The starting design was a 122-residue nanobody set against a bacterial regulatory protein of the adaptive response, with CDR1 and CDR3 making most of the contacts. All structures and effects on binding described here were inferred by computation, and none was observed in an experiment.

Target sequence: MMKKLTPSVAMSEHQALYAALSARDRKFDGRFFVGVSSTGIYCRPVCSARTPKSENCSFYPSAAAAELAGFRPA

Starting nanobody: QVQLQESGGGLVQAGGSLRLSCAASGSDVSLFSMGWYRQAPGKEREFVATIGLTGSTYYADSVKGRFTISRDNAKNTVYLQMNSLKPEDTAVYYCAVTAVTPGYRDRYYAYWGQGTQVTVSS

In silico complex, binder last:
Amino acid sequence: MMKKLTPSVAMSEHQALYAALSARDRKFDGRFFVGVSSTGIYCRPVCSARTPKSENCSFYPSAAAAELAGFRPA
Amino acid sequence: QVQLQESGGGLVQAGGSLRLSCAASGSDVSLFSMGWYRQAPGKEREFVATIGLTGSTYYADSVKGRFTISRDNAKNTVYLQMNSLKPEDTAVYYCAVTAVTPGYRDRYYAYWGQGTQVTVSS
Repeated sequence: MMKKLTPSVAMSEHQALYAALSARDRKFDGRFFVGVSSTGIYCRPVCSARTPKSENCSFYPSAAAAELAGFRPA
Repeated sequence: QVQLQESGGGLVQAGGSLRLSCAASGSDVSLFSMGWYRQAPGKEREFVATIGLTGSTYYADSVKGRFTISRDNAKNTVYLQMNSLKPEDTAVYYCAVTAVTPGYRDRYYAYWGQGTQVTVSS
């Protein structure tokens, strides 16, 4: 069961994953998925789409988690 | 799917210690914040401790100095070392994984474990 909770994520954690997305760092492929709020899609860190704005990116541990959050595959 | 399995709960006398474990399967969760929450009968679930991907930790004031959260990424597991236990620590303890969202917004999604009972007798 999922519950809405205040996240306890430090800003540096978001910055680290966003940097990996921006660099298309292959070592992260399969380790996170990015949900893009402006488009409603989720993608892998090595996806060829343009890098979204940082404030529009959320990161999930699985495709299933991104889908539960309301994103659909790119 | 991410699946979380807590263990290590039990009955302990006040002043004692317990170590809880939460093993994640189905995905590598090392890039995400993991945390512990607890719920006593008749009360709302409350935050206990969290650990981020950088190793940063945060604790509820009620447990600071007594509880220590840690993680072993090779085992895909997070731990809660609980020392100097008090009867008011009695609760079901839940492990959780949270998404990494921009800023400090309330919007997030978490996977929860099934919980492990901790009972501290006086």

Numbering runs sequentially along each chain, not by an antibody scheme. In CDR1, L31 lay against target L17, F28 and R31, while the binder's F32 nestled among target F32, F59, Y60 and P61. S27 hydrogen-bonded to the backbone of target P61, and D28 and S30 held target R31 by a salt bridge and a hydrogen bond. S33 and the backbone of L53, in CDR2, bonded to E13 on a target helix. In CDR3, V100 sat between that helix and a target strand, pairing backbone to backbone with target F59. Each mutant was compared with the best design so far, called the reference.

The first mutant combined F32→I, G52→A and Y58→I, and came out far behind in the prediction. No reliable pose was found. The binder's F32 had filled a largely aromatic site, whereas G52 and Y58 had only grazed target E13 and S8. Loss of the ring was the likeliest cause, though the swaps were not separated.

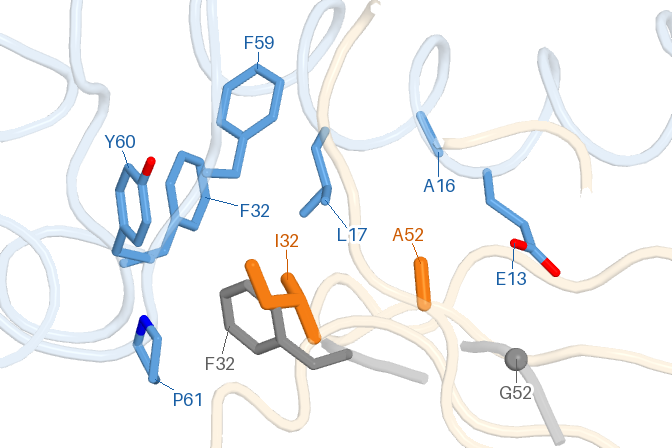
F32→I and G52→A near target E13, F32, F59 and Y60, with old side chains gray, new ones orange and target residues blue. The close-ups each come from a single predicted structure, whose polar contacts are dashed; the text counts only contacts that most of the models share.

With S27→L, predicted binding was reduced. Leucine has no hydroxyl to offer the backbone of target P61, and it only brushed that residue. The bond from S30 to target R31 also disappeared, suggesting that the serine helped position its stretch of CDR1.

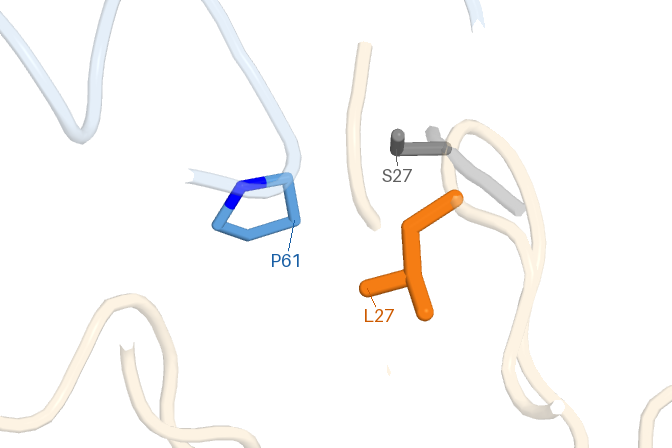
S27→L beside target P61.

A99→W also fell behind in the prediction, and the complex could not be placed with confidence. The alanine's methyl group had rested against target Y60, where there was probably too little room for an indole.

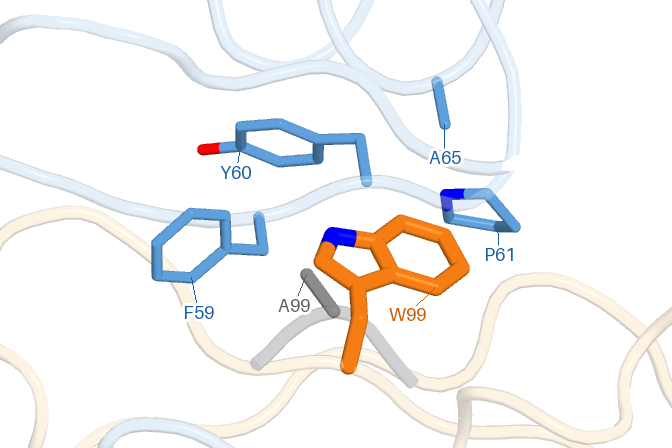
A99→W near target F59, Y60, P61 and A65.

The next mutant carried F32→Y, T101→Y and Y108→F. Predicted binding was greatly reduced, with no dependable pose. T101 had lightly touched target H14 and S58, and Y108 had lain against target L5. A new hydroxyl in the nonpolar site around binder position 32 could have been costly, but so could the added bulk at 101.

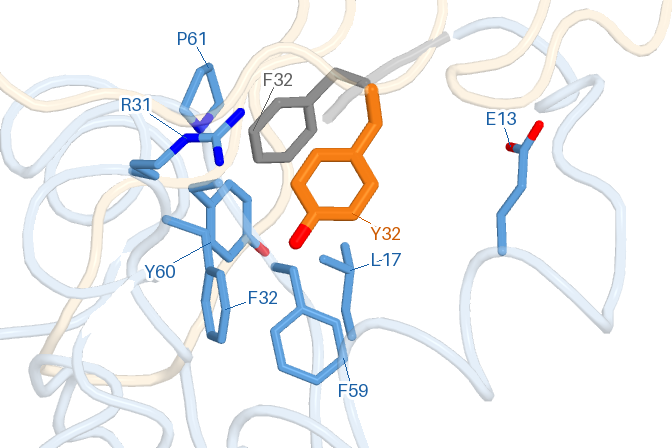
F32→Y overlaid on the earlier pose, among target L17, F32, F59 and Y60.

S33→P with G52→R improved predicted binding, and this mutant became the reference. Proline gave up the serine's hydrogen bond to target E13 and kept only a faint contact, while arginine lay along that glutamate, which glycine had hardly reached. A positive side chain suits an acidic neighbor, and proline may have stiffened CDR1, but neither swap was tested alone.

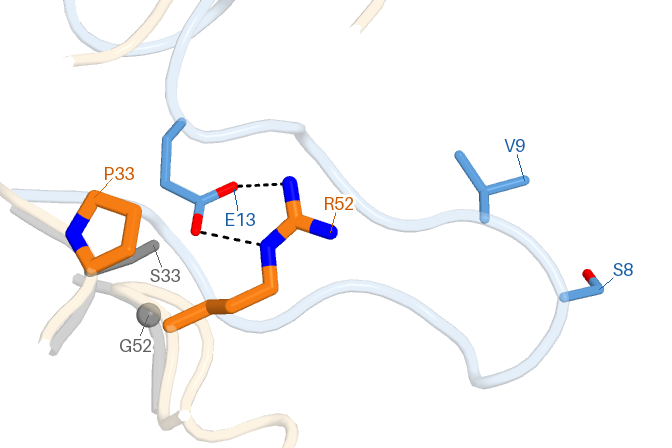
S33→P and G52→R near target S8, V9 and E13.

A mutant with S27→F, S30→R and L53→Q came out behind in the prediction. Phenylalanine leaned on target P61 but could not hydrogen-bond to it. R30 replaced a bond to target R31 with a nearby like charge, which presumably repelled it. Glutamine preserved the leucine's contacts with target E13, so the CDR1 swaps were the more plausible culprits.

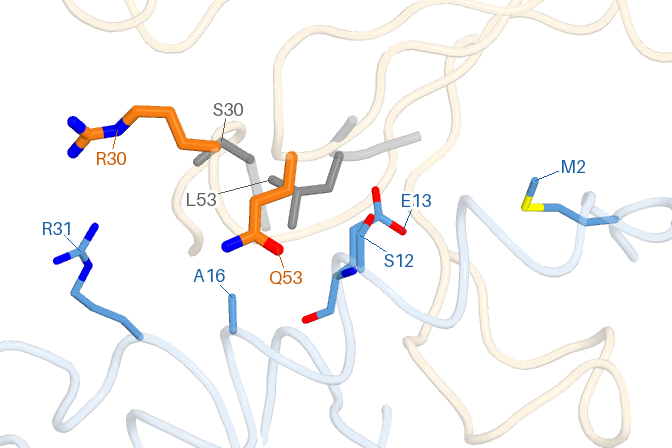
L53→Q and S30→R with target E13, A16 and R31.

Y108→E together with Y111→L left predicted binding essentially unchanged, and the reference was kept. Position 108 had no stable target contact in either design. Leucine at 111 still met target P61 but lost the tyrosine's contact with A65 and hydrogen bond to S62, which apparently contributed little.

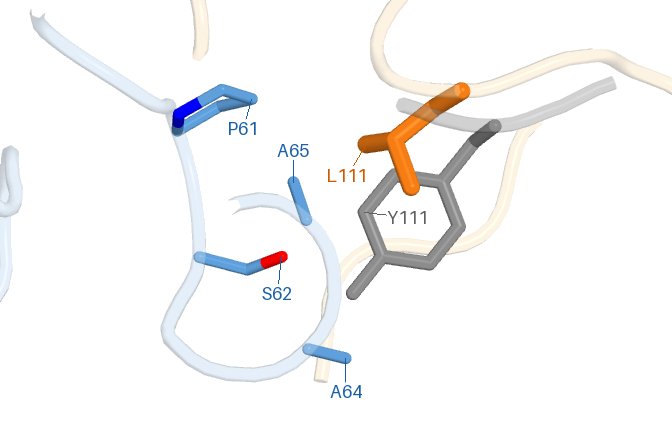
Y111→L near target P61, S62 and A65.

Predicted binding dropped with S27→Y. The ring rested on target P61 in place of the hydrogen bond, and the nanobody shifted. S30 lost its bond to target R31, L31 left target L17, and Y111 moved from target P61 to L68. As with leucine and phenylalanine, a large side chain seemed a poor substitute for a small hydrogen-bond donor.

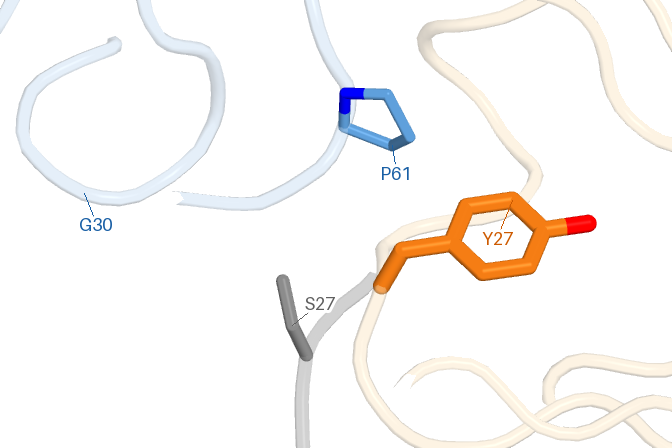
S27→Y near target G30 and P61.

Pairing F32→I with Y108→F put the mutant far behind in the prediction, without a credible pose. Y108 had no lasting hold on the target in this reference, while the binder's F32 reached target L17 as well as its original partners. The loss therefore pointed to position 32, where a branched aliphatic group probably could not reproduce a flat ring's fit.

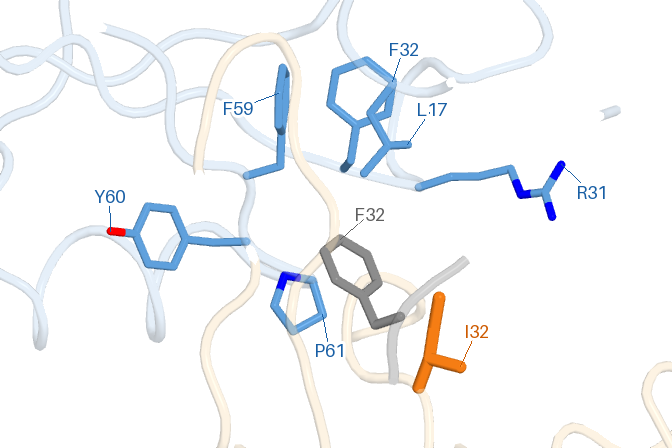
F32→I overlaid on the earlier pose, among target L17, F32, F59 and Y60.

D28→P and L53→I together reduced predicted binding. Proline touched target R31 but could not form the aspartate's salt bridge, and the bond from S30 to that arginine went too. Isoleucine stayed against target E13 without the backbone hydrogen bond. Polar contacts were lost at both sites, so the cost could not be assigned to one.

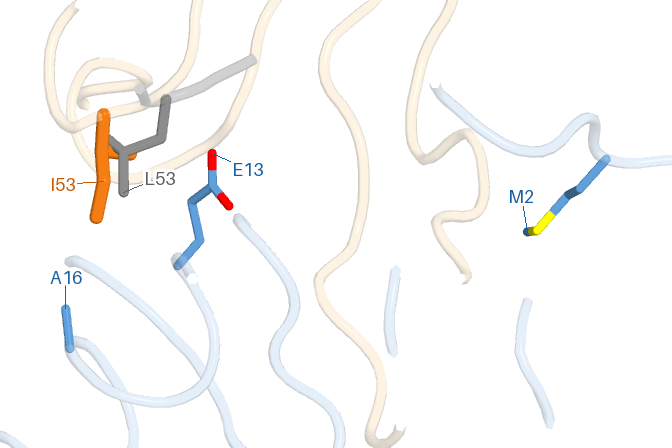
L53→I near target M2, E13 and A16.

The mutant with R52→G and L53→P came out level in the prediction and was not carried forward. The pose shifted, glycine scarcely reached target E13, and proline lay against that residue with no amide hydrogen to donate. These losses did not explain the tie, but they suggested that neither the arginine nor the backbone bond was indispensable.

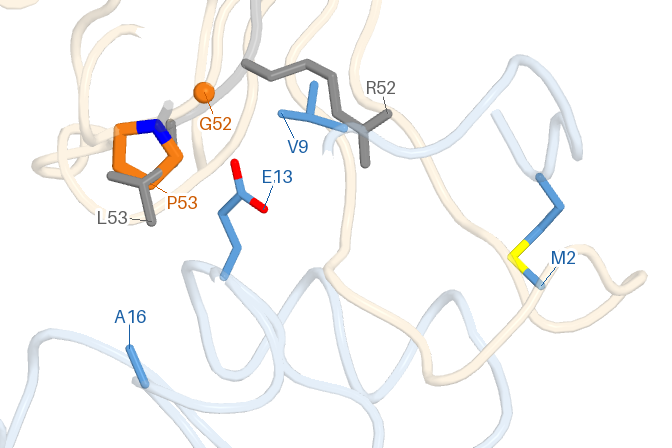
R52→G and L53→P near target V9, E13 and A16.

For F32→Y with L53→N, predicted binding was sharply reduced, and no trustworthy pose emerged. L53 had touched and bonded to target E13, but its position had already tolerated proline. Suspicion fell again on the tyrosine, whose hydroxyl may have found neither room nor a partner among target L17, F32, F59, Y60 and P61.

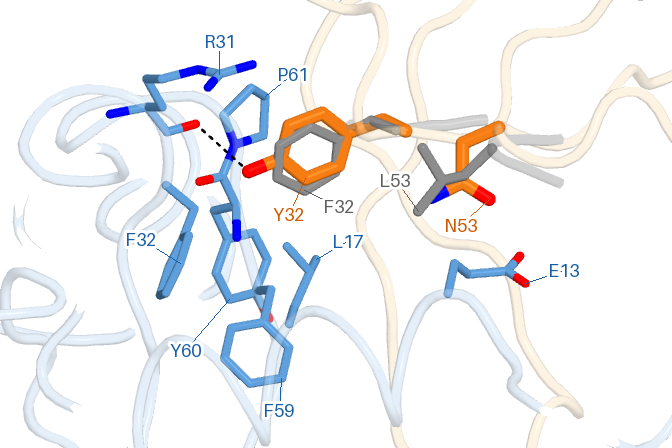
F32→Y and L53→N with target E13, L17, F32 and F59.

L53→R, T98→S and Y104→P came out ahead in the prediction, and all three entered the reference. The pose shifted, and arginine kept the backbone hydrogen bond to target E13, though not the leucine's close packing. Positions 98 and 104 made no persistent target contact before or after. Extra positive charge near the glutamate or an altered CDR3 shape might have helped, but the contacts did not account for the gain.

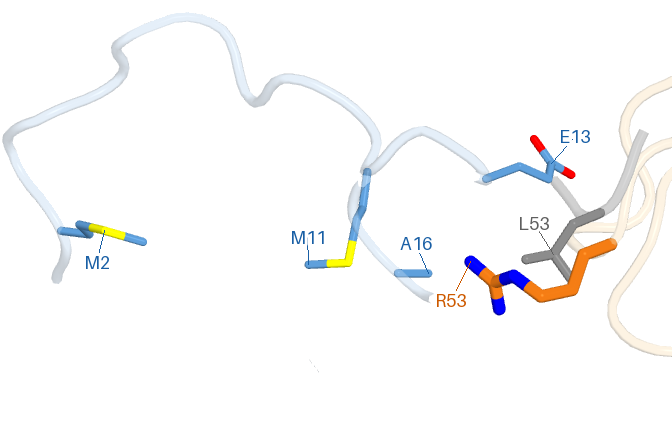
L53→R near target M11, E13 and A16.

Combining L31→E with V100→F greatly reduced predicted binding and left the pose unresolved. Glutamate put a charge where leucine had met the nonpolar L17 and F28 of the target. Phenylalanine enlarged a residue fitted among target E13, H14, L17 and F59, and may have disrupted its backbone pairing with F59. Either swap could have sufficed.

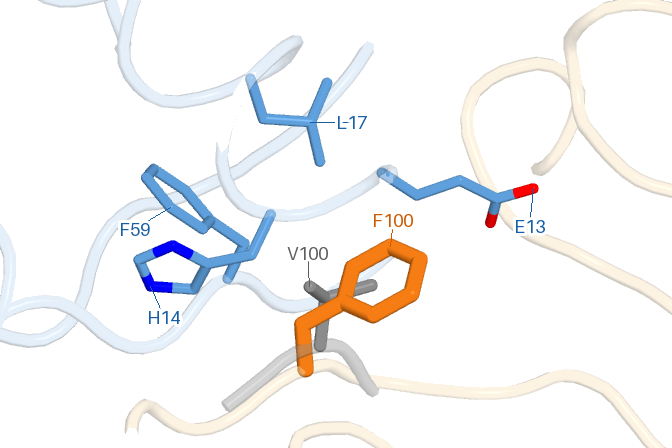
V100→F among target E13, H14, L17 and F59.

The mutant carrying L31→I, P33→Q and V100→Q also finished far behind in the prediction, with no convincing pose. Isoleucine moved the branch point of the side chain facing target L17 and F28, and glutamine replaced a proline that by now rested on target E13. At 100, a longer, polar group took the place of a compact, nonpolar one. The snug fits at 31 and 100 may both have suffered, though their shares remained unknown.

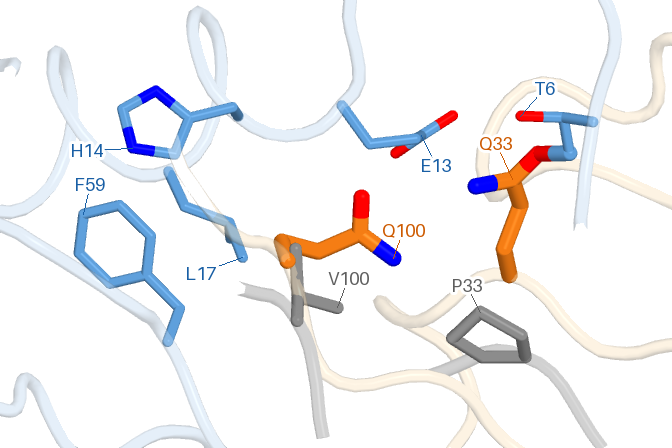
V100→Q and P33→Q near target E13, H14, L17 and F59.

T54→F improved predicted binding and was adopted into the reference. Threonine had only skimmed target M11 and E13, whereas phenylalanine lay against E13 and A16. This swap stood alone, so the gain was its own, probably because the ring covered the alanine and the nonpolar stem of the glutamate.

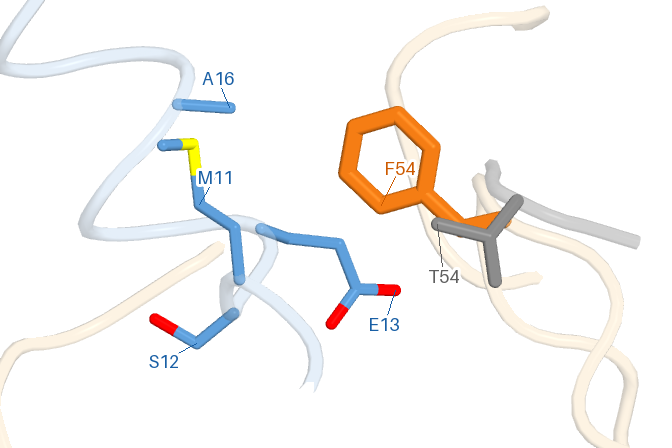
T54→F near target M11, E13 and A16.

With F32→T alone, predicted binding fell steeply, and no pose could be assigned reliably. A small, polar threonine could hardly fill the space among target F32, F59, Y60 and P61. This isolated the importance of the binder's phenylalanine, in agreement with the mutants that had carried isoleucine or tyrosine there.

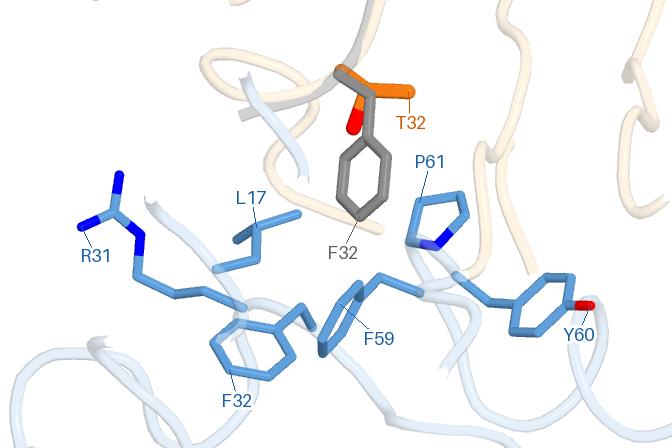
F32→T overlaid on the earlier pose, among target F32, F59, Y60 and P61.

Y59→I with Y111→K made no appreciable difference to predicted binding, so the reference stood. Binder position 59 stayed clear of the target. Lysine gave up the tyrosine's contacts with target P61, S62 and A65. S30 also lost its bond to target R31, and Y108 left target Y60 and A69, which it had reached in this reference. Why so much was tolerated was unclear, but Y111 again appeared dispensable.

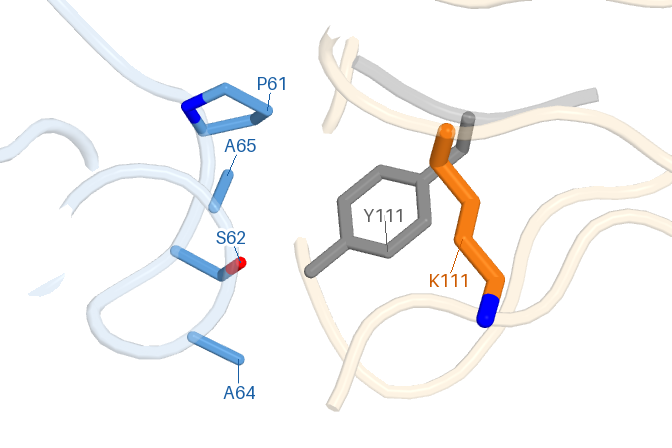
Y111→K near target P61, S62 and A65.

R53→K with Y108→R came out far behind in the prediction. Lysine retained the charge, the backbone bond and the packing against target E13 that arginine had in this reference. R108, however, lost target Y60 and barely reached A69, and P102 drew away from target S58. Since the previous mutant had lost Y108's contacts at no evident cost, the new positive charge or a disturbed CDR3 was a likelier cause, though the lysine could not be excluded.

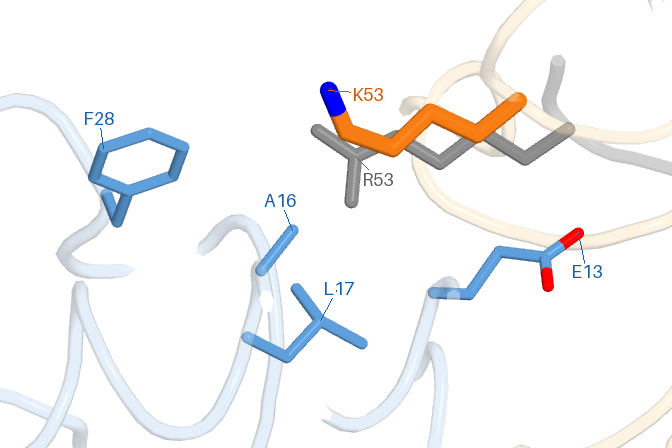
R53→K near target E13, A16 and L17.

The best design overall was the reference established by T54→F, which also carried S33→P, G52→R, L53→R, T98→S and Y104→P. It came out far ahead of the start in the prediction, with a confidently modelled interface in which R52 formed a salt bridge to target E13.

Final nanobody: QVQLQESGGGLVQAGGSLRLSCAASGSDVSLFPMGWYRQAPGKEREFVATIRRFGSTYYADSVKGRFTISRDNAKNTVYLQMNSLKPEDTAVYYCAVSAVTPGPRDRYYAYWGQGTQVTVSS

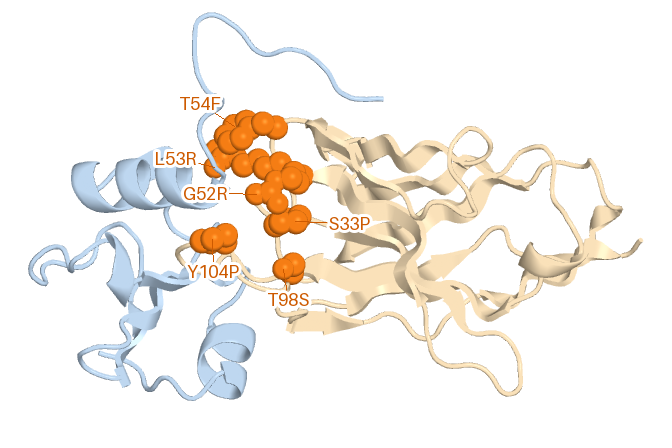
The final complex, with the target pale blue, the binder pale orange and side chains that differ from the start shown as orange spheres.

For this target, the predictions favored a nonpolar core built on the binder's F32, held among target F32, F59, Y60 and P61. Position 99 needed to stay small beside target Y60. Leucine at 31 against target L17 and F28, and valine at 100 against the helix and F59, also appeared worth keeping, although they were only changed in combination. Beside this core, the favored residues were polar: serine at 27 for the backbone of target P61, and aspartate at 28 with serine at 30 for target R31.

The room for predicted improvement lay around target E13 and A16. An aromatic ring at binder position 54 helped on its own, while proline at 33 and arginines at 52 and 53 helped as parts of combinations. Position 111 was permissive. The predictions argued against replacing F32, even with tyrosine, and against bulk at 27 or 99. More tentatively, they disfavored a large or polar residue at 100, a charge at 31, and arginine at 108 or at 30, where it faced the target's own R31.